A tyrosine sits on a strand of this fungal DUF6593 domain-containing protein, at a site where nonpolar side chains mingle with acidic and small polar ones. The domain is our target, and we approach it with a 71-residue minibinder.

Target: MPHIDQPQRLNLTTTSLQNVIISNATDVIYYEVVTPKWEPSVTRVSKMDPKTQELEIIAEMQNIVLDKATKKIASPATVRLRGQQFRPTGDFWLKDGVAGTDSRGARFRGKDGKYYQWRERKRKLELIRTDDPEPKPVAIYHRHRRYFPVLPMLRQPYLEVQPSVMETLDSLIVSFLLMEQTKRS

Starting binder: MSNSEKLKIRKGHFILSNIYEEKFGKMSSDDARKLAYAASDELSKADNIEKVVKKLIDNPELLKKALKKAK

Co-folded model of the target and the binder:
Amino acid sequence: MPHIDQPQRLNLTTTSLQNVIISNATDVIYYEVVTPKWEPSVTRVSKMDPKTQELEIIAEMQNIVLDKATKKIASPATVRLRGQQFRPTGDFWLKDGVAGTDSRGARFRGKDGKYYQWRERKRKLELIRTDDPEPKPVAIYHRHRRYFPVLPMLRQPYLEVQPSVMETLDSLIVSFLLMEQTKRS
Amino acid sequence: MSNSEKLKIRKGHFILSNIYEEKFGKMSSDDARKLAYAASDELSKADNIEKVVKKLIDNPELLKKALKKAK
């Protein structure tokens, strides 16, 4: 990945988290999330290599299909990261040793070896470093807004990500999808 | 065609295949791909790909004409 030393805005093409492209303005950062209509039980997350321009699957999610006729699905039951076996989605998150924390099921270890947690703050979903006693967000998800009722969506949803997370961006994207899909279900 | 233009067309295809079926039913991914290629000049010049795609979805005669042209 080219060196990135400025915050990046990653636009989401649609509001669906089961079928969406997440990319920055230059497409150096580019992810696809696909749930085929003929196989709604499987969602695949792929990353484009900016050098080869080839897509590589980085994660797969198995959804619970609630109604085959309407293709209604629940949040993912299992997830598989590249080169690993499918595991229950709950195993993606670190298990907190303290019962009753509101952050249970939202903390994970990035590929950079650092610990991160998603939290809801001021109606935004924020990613923080958990080893920072006064953490500033390293990523923020801005949901879409309508300014006027008669106009189509004027602003796409987007993720704002800091340079410090570029080495674990795959984990950030996968964790974001798991967190936000669960909140919507 | 440039790489930037190819990715804009791919984003258009992705949006068409996923949104159009929800609103109108029955556009296959292959038809959405053909439509994205037929609209490639507009998509490659667009500041906002979503607006171009919504224009195509909201205008059935443009959609029909574009699909016929793409064969």

Every structure and outcome here is a computed prediction, not a measurement. The binder starts with its first helix against the target. Each step makes replacements in the reference, the best design so far.

## Step 1: R10L+S17W

Q: Does R10L+S17W retain less predicted affinity than the reference?

A: Yes, it retains less. Binder R10 forms a salt bridge with target E32, which leucine cannot do, while binder S17, further along the first helix, has no steady contact. The variant cannot be placed reliably, and neither replacement can be blamed alone.

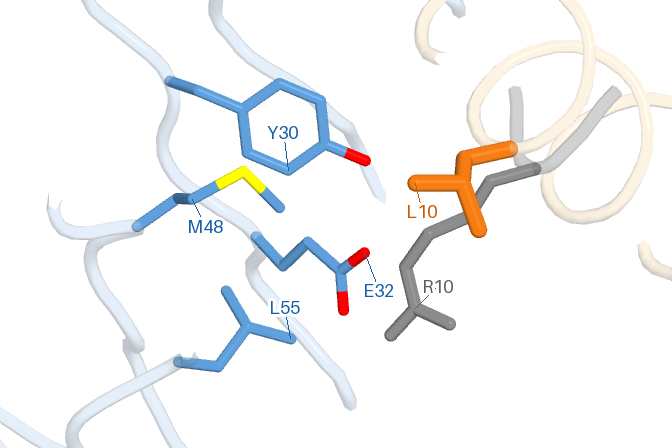
R10L overlaid on the reference pose, with the old side chain gray, the new orange, and target Y30, E32 and M48 blue. Throughout, dashed lines are the polar contacts of just the one model drawn; a bond that most other predictions lack is treated as absent in the text.

## Step 2: K11M

Q: Does K11M tighten or loosen the modelled complex?

A: It loosens it. Binder K11 lies against target T13, I21 and Y30, hydrogen-bonds to S23 and pairs with acidic D27. Methionine offers a similar stalk without the charged tip, which may be why the pose becomes uncertain.

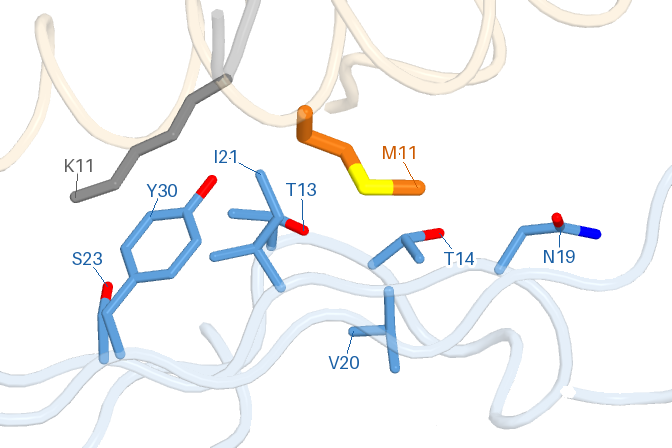
K11M beside target T13, I21, S23 and Y30.

## Step 3: K11R

Q: Would you say K11R pushes predicted affinity up or down?

A: Down. The positive charge survives, yet no dependable pose emerges. Arginine's broad, flat tip perhaps fits poorly where lysine meets target S23 and D27.

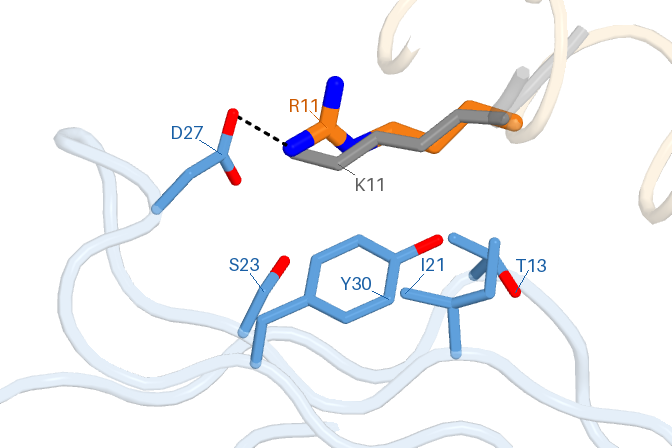
R at position 11 (K11R) near target I21, S23 and D27.

## Step 4: K11Y

Q: Does K11Y impair predicted binding?

A: Yes, it does, and the binder's placement is unclear. A rigid, neutral ring cannot reproduce the salt bridge to target D27, and may be too bulky beside I21 and Y30.

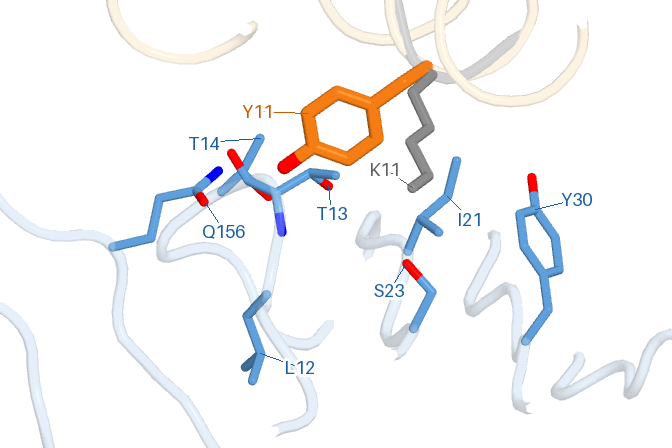
K11Y overlaid near target T13, I21, S23 and Y30.

## Step 5: L7K

Q: Is L7K expected to hold less affinity than the reference?

A: No, it holds more. On the first helix, lysine keeps leucine's packing against target D27, Y30 and M48 and adds a hydrogen bond to Q53. Its carbon chain seems to do leucine's job while its amine gains a partner. L7K enters the reference.

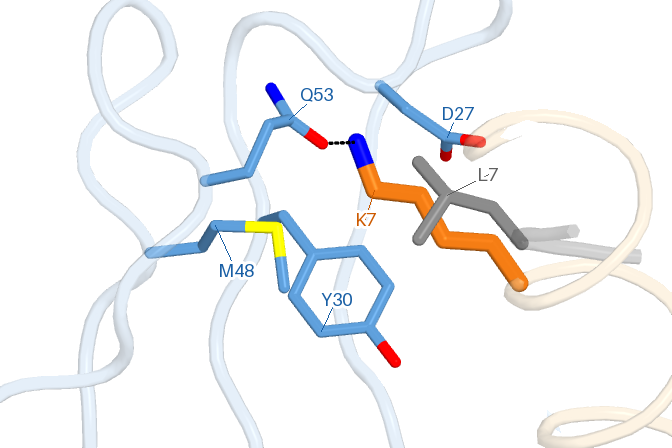
L7K among target D27, Y30, M48 and Q53.

## Step 6: K11N

Q: In the model, is the complex tighter or looser with K11N?

A: Much looser, with no trustworthy pose. Asparagine is polar but neutral, and probably too short to replace lysine's links to target S23 and D27.

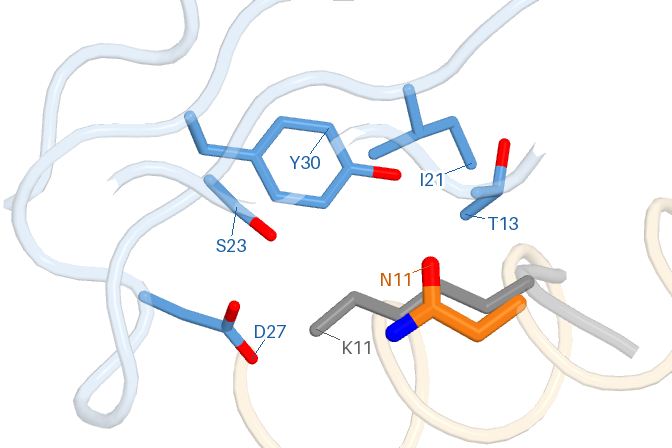
K11N overlaid beside target I21, S23 and D27.

## Step 7: F14I

Q: Which way do you think F14I moves computed affinity?

A: Sharply down. Binder F14, midway along the first helix, covers target strand residues N19, V20, I21 and V34. Smaller, branched isoleucine likely cannot span that patch, though its own contacts are uncertain.

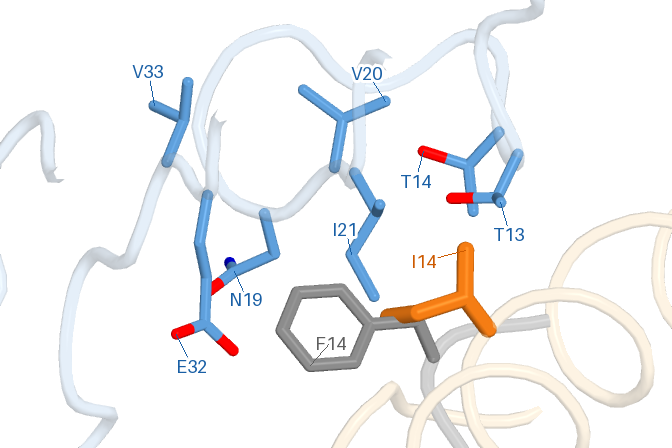
F14I facing target N19, V20 and I21.

## Step 8: K26P

Q: Does K26P harm modelled binding?

A: No, it improves it greatly. Binder K26 sits in a loop with no lasting target contact, whereas proline rests against target T70. Proline also restricts the backbone, so a steadier loop may contribute. K26P is carried forward.

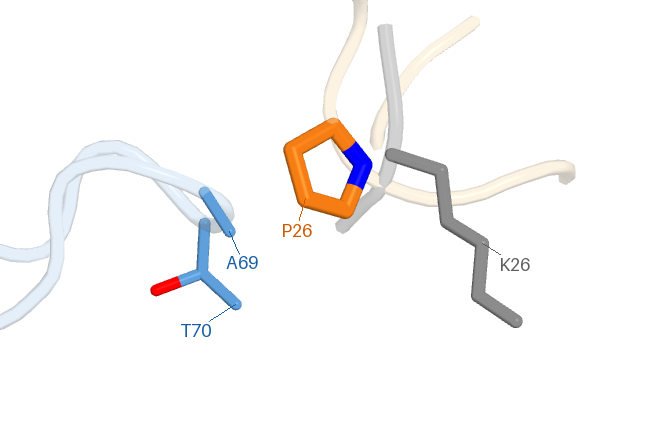
K26P near target A69 and T70, with the old binder laid onto the new pose.

## Step 9: N18H

Q: Does the N18H variant keep less predicted affinity than the reference?

A: Yes, far less. Binder N18, on the first helix, touches target loop residue T14. With histidine the model finds no convincing arrangement, so the contacts leave the cause open.

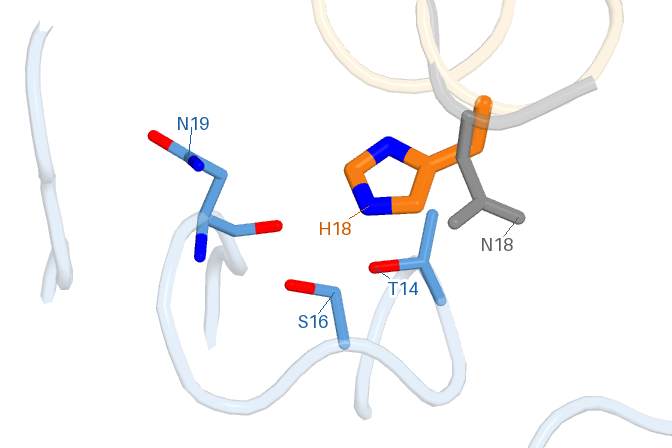
N18H overlaid near target T14, S16 and N19.

## Step 10: H13L+N18H

Q: Does H13L+N18H tighten or loosen the computed complex?

A: It tightens it. Binder H18 reaches target S16 as well as T14, while binder position 13 has no steady contact before or after. Since N18H alone fares badly, H13L makes the difference here, though it is never tried by itself. Contacts do not show why; leucine may stabilize the first helix. Both replacements join the reference.

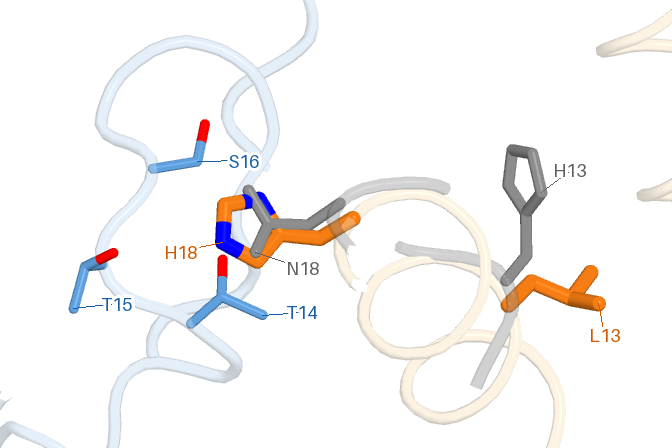
H13L+N18H with target T14, T15 and S16.

## Step 11: I15K

Q: What is your guess for I15K: predicted affinity up or down?

A: Down. Binder I15, on the first helix, meets target T13 and T14. Lysine keeps only T13, and binder K11 loses its contact with target Y30. Compact isoleucine seems to suit these threonines better.

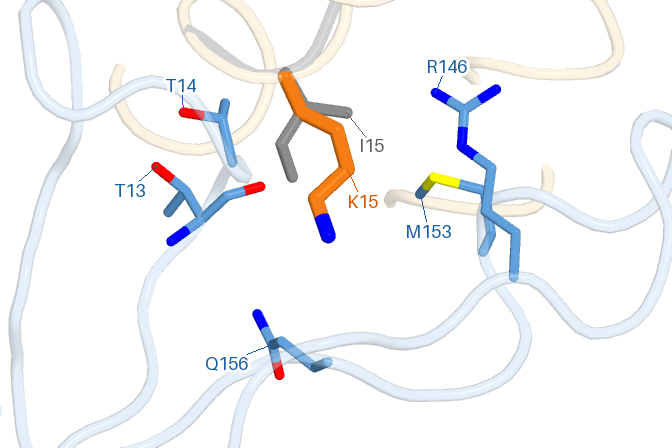
I15K beside target T13 and T14.

## Step 12: R10E

Q: Is R10E expected to impair binding?

A: Yes, severely. Binder R10 leans on target I21 and forms a salt bridge with E32. Glutamate would bring like charges together, a plausible reason why no reliable pose remains.

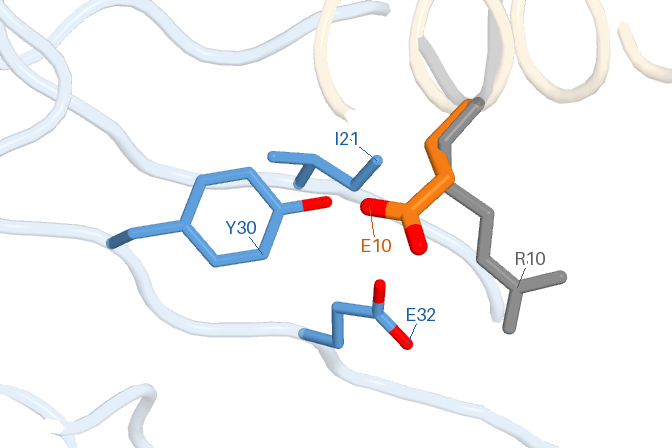
R10E overlaid near target I21, Y30 and E32.

## Step 13: H18K

Q: Does H18K leave less computed affinity than the reference has?

A: Yes, much less, and the binding geometry is in doubt. Flexible, charged lysine may be a poor substitute for a compact ring against target T14 and S16.

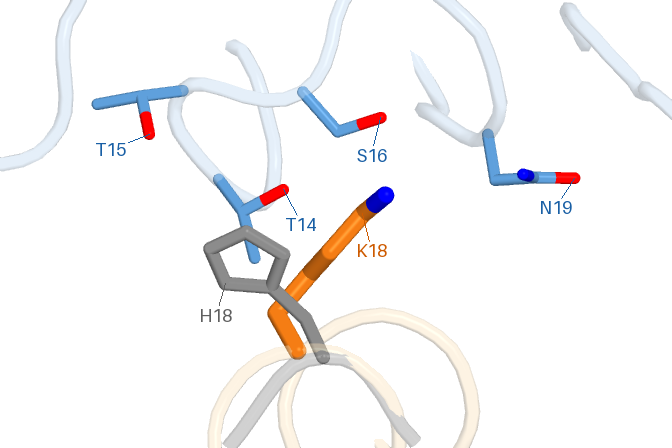
H18K overlaid beside target T14, T15 and S16.

## Step 14: R10F+S28E

Q: Does the modelled complex grow tighter or looser with R10F+S28E?

A: Far looser, without a credible pose. Phenylalanine cannot form the salt bridge to target E32. Binder loop residue S28 only grazes target K37, and we cannot tell whether glutamate pairs with it. Losing arginine is the likelier cause, but the two effects are not separated.

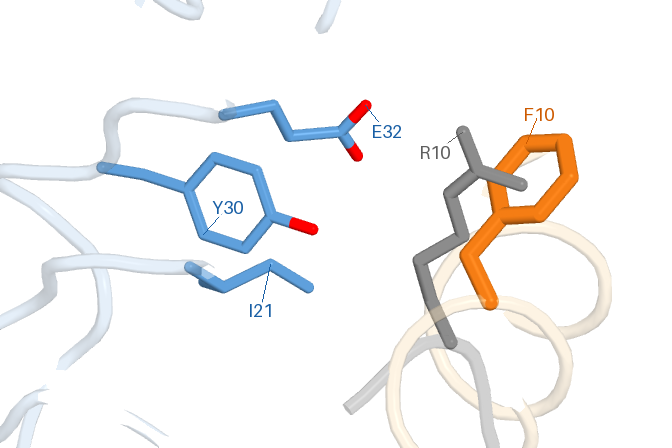
R10F overlaid near target I21, Y30 and E32.

## Step 15: F14L+R33E

Q: In your opinion, does F14L+R33E raise or lower predicted affinity?

A: It lowers it greatly. Leucine keeps target N19, V20 and I21 but misses V34. Binder R10 also loses target I21, and binder K11 loses target Y30. Position 33, on the binder's second helix, has no steady contact either way. This points toward the missing ring without clearing R33E.

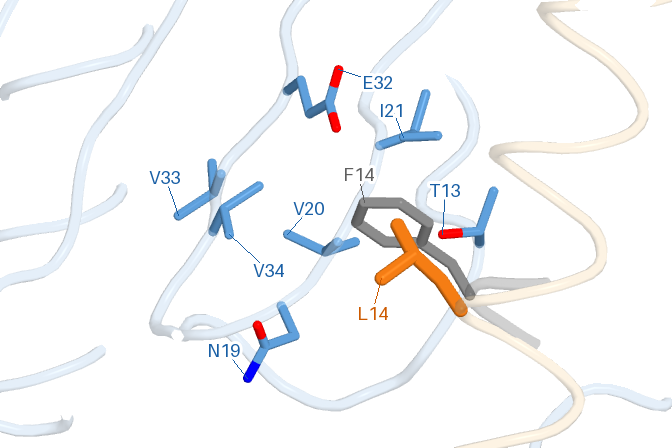
F14L facing target N19, V20, I21 and V34.

## Step 16: I15L

Q: Does I15L weaken binding in the model?

A: Yes, it does. Leucine merely brushes target T13, T14 and L154, whereas isoleucine packs against both threonines. A new contact between binder K54 and target L151 does not compensate. These side chains are isomers, so where they branch appears to matter.

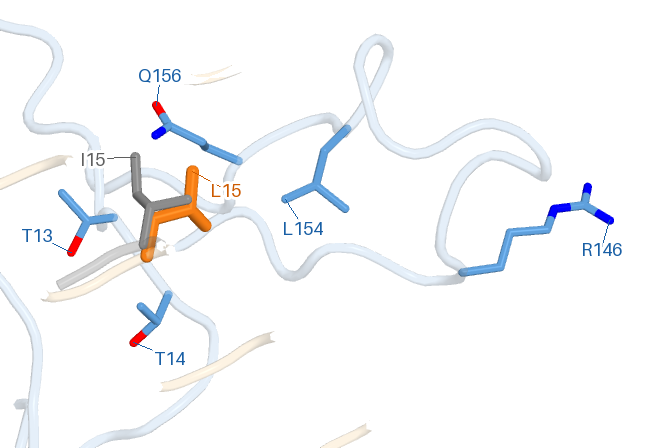
I15L near target T13, T14 and L154.

## What this target wants

The best design is the reference from step 10, L7K+H13L+N18H+K26P, predicted to bind far better than the start.

Final binder: MSNSEKKKIRKGLFILSHIYEEKFGPMSSDDARKLAYAASDELSKADNIEKVVKKLIDNPELLKKALKKAK

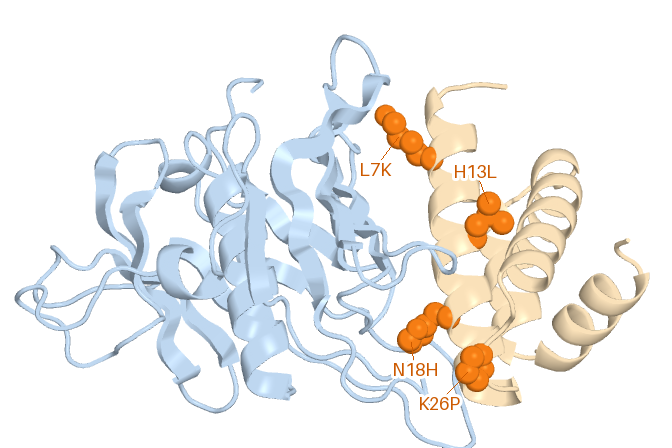
The final complex, with the target pale blue, the binder pale orange and the side chains changed from the start as orange spheres.

The predictions favor a first helix whose long, basic side chains both pack and make polar bonds: binder K7 against target Y30 and M48 and reaching Q53, binder R10 paired with target E32, and binder K11 meeting target S23 and D27. Beside them, they favor aromatic F14 over the target's strands and branched I15 against its T13 and T14. Binder E21 and E22 add salt bridges to target K37 and R146, although no step tests them.

Histidine at binder position 18 is favored only in company with L13. Proline is strongly favored at loop position 26, perhaps for its shape, since its contact with target T70 is not among those of the final interface.

The predictions argue against reversing the charge of binder R10, shrinking F14, or putting lysine at 15 or 18. Even K11R and I15L reduce predicted affinity, suggesting that this site selects for shape as well as chemical class.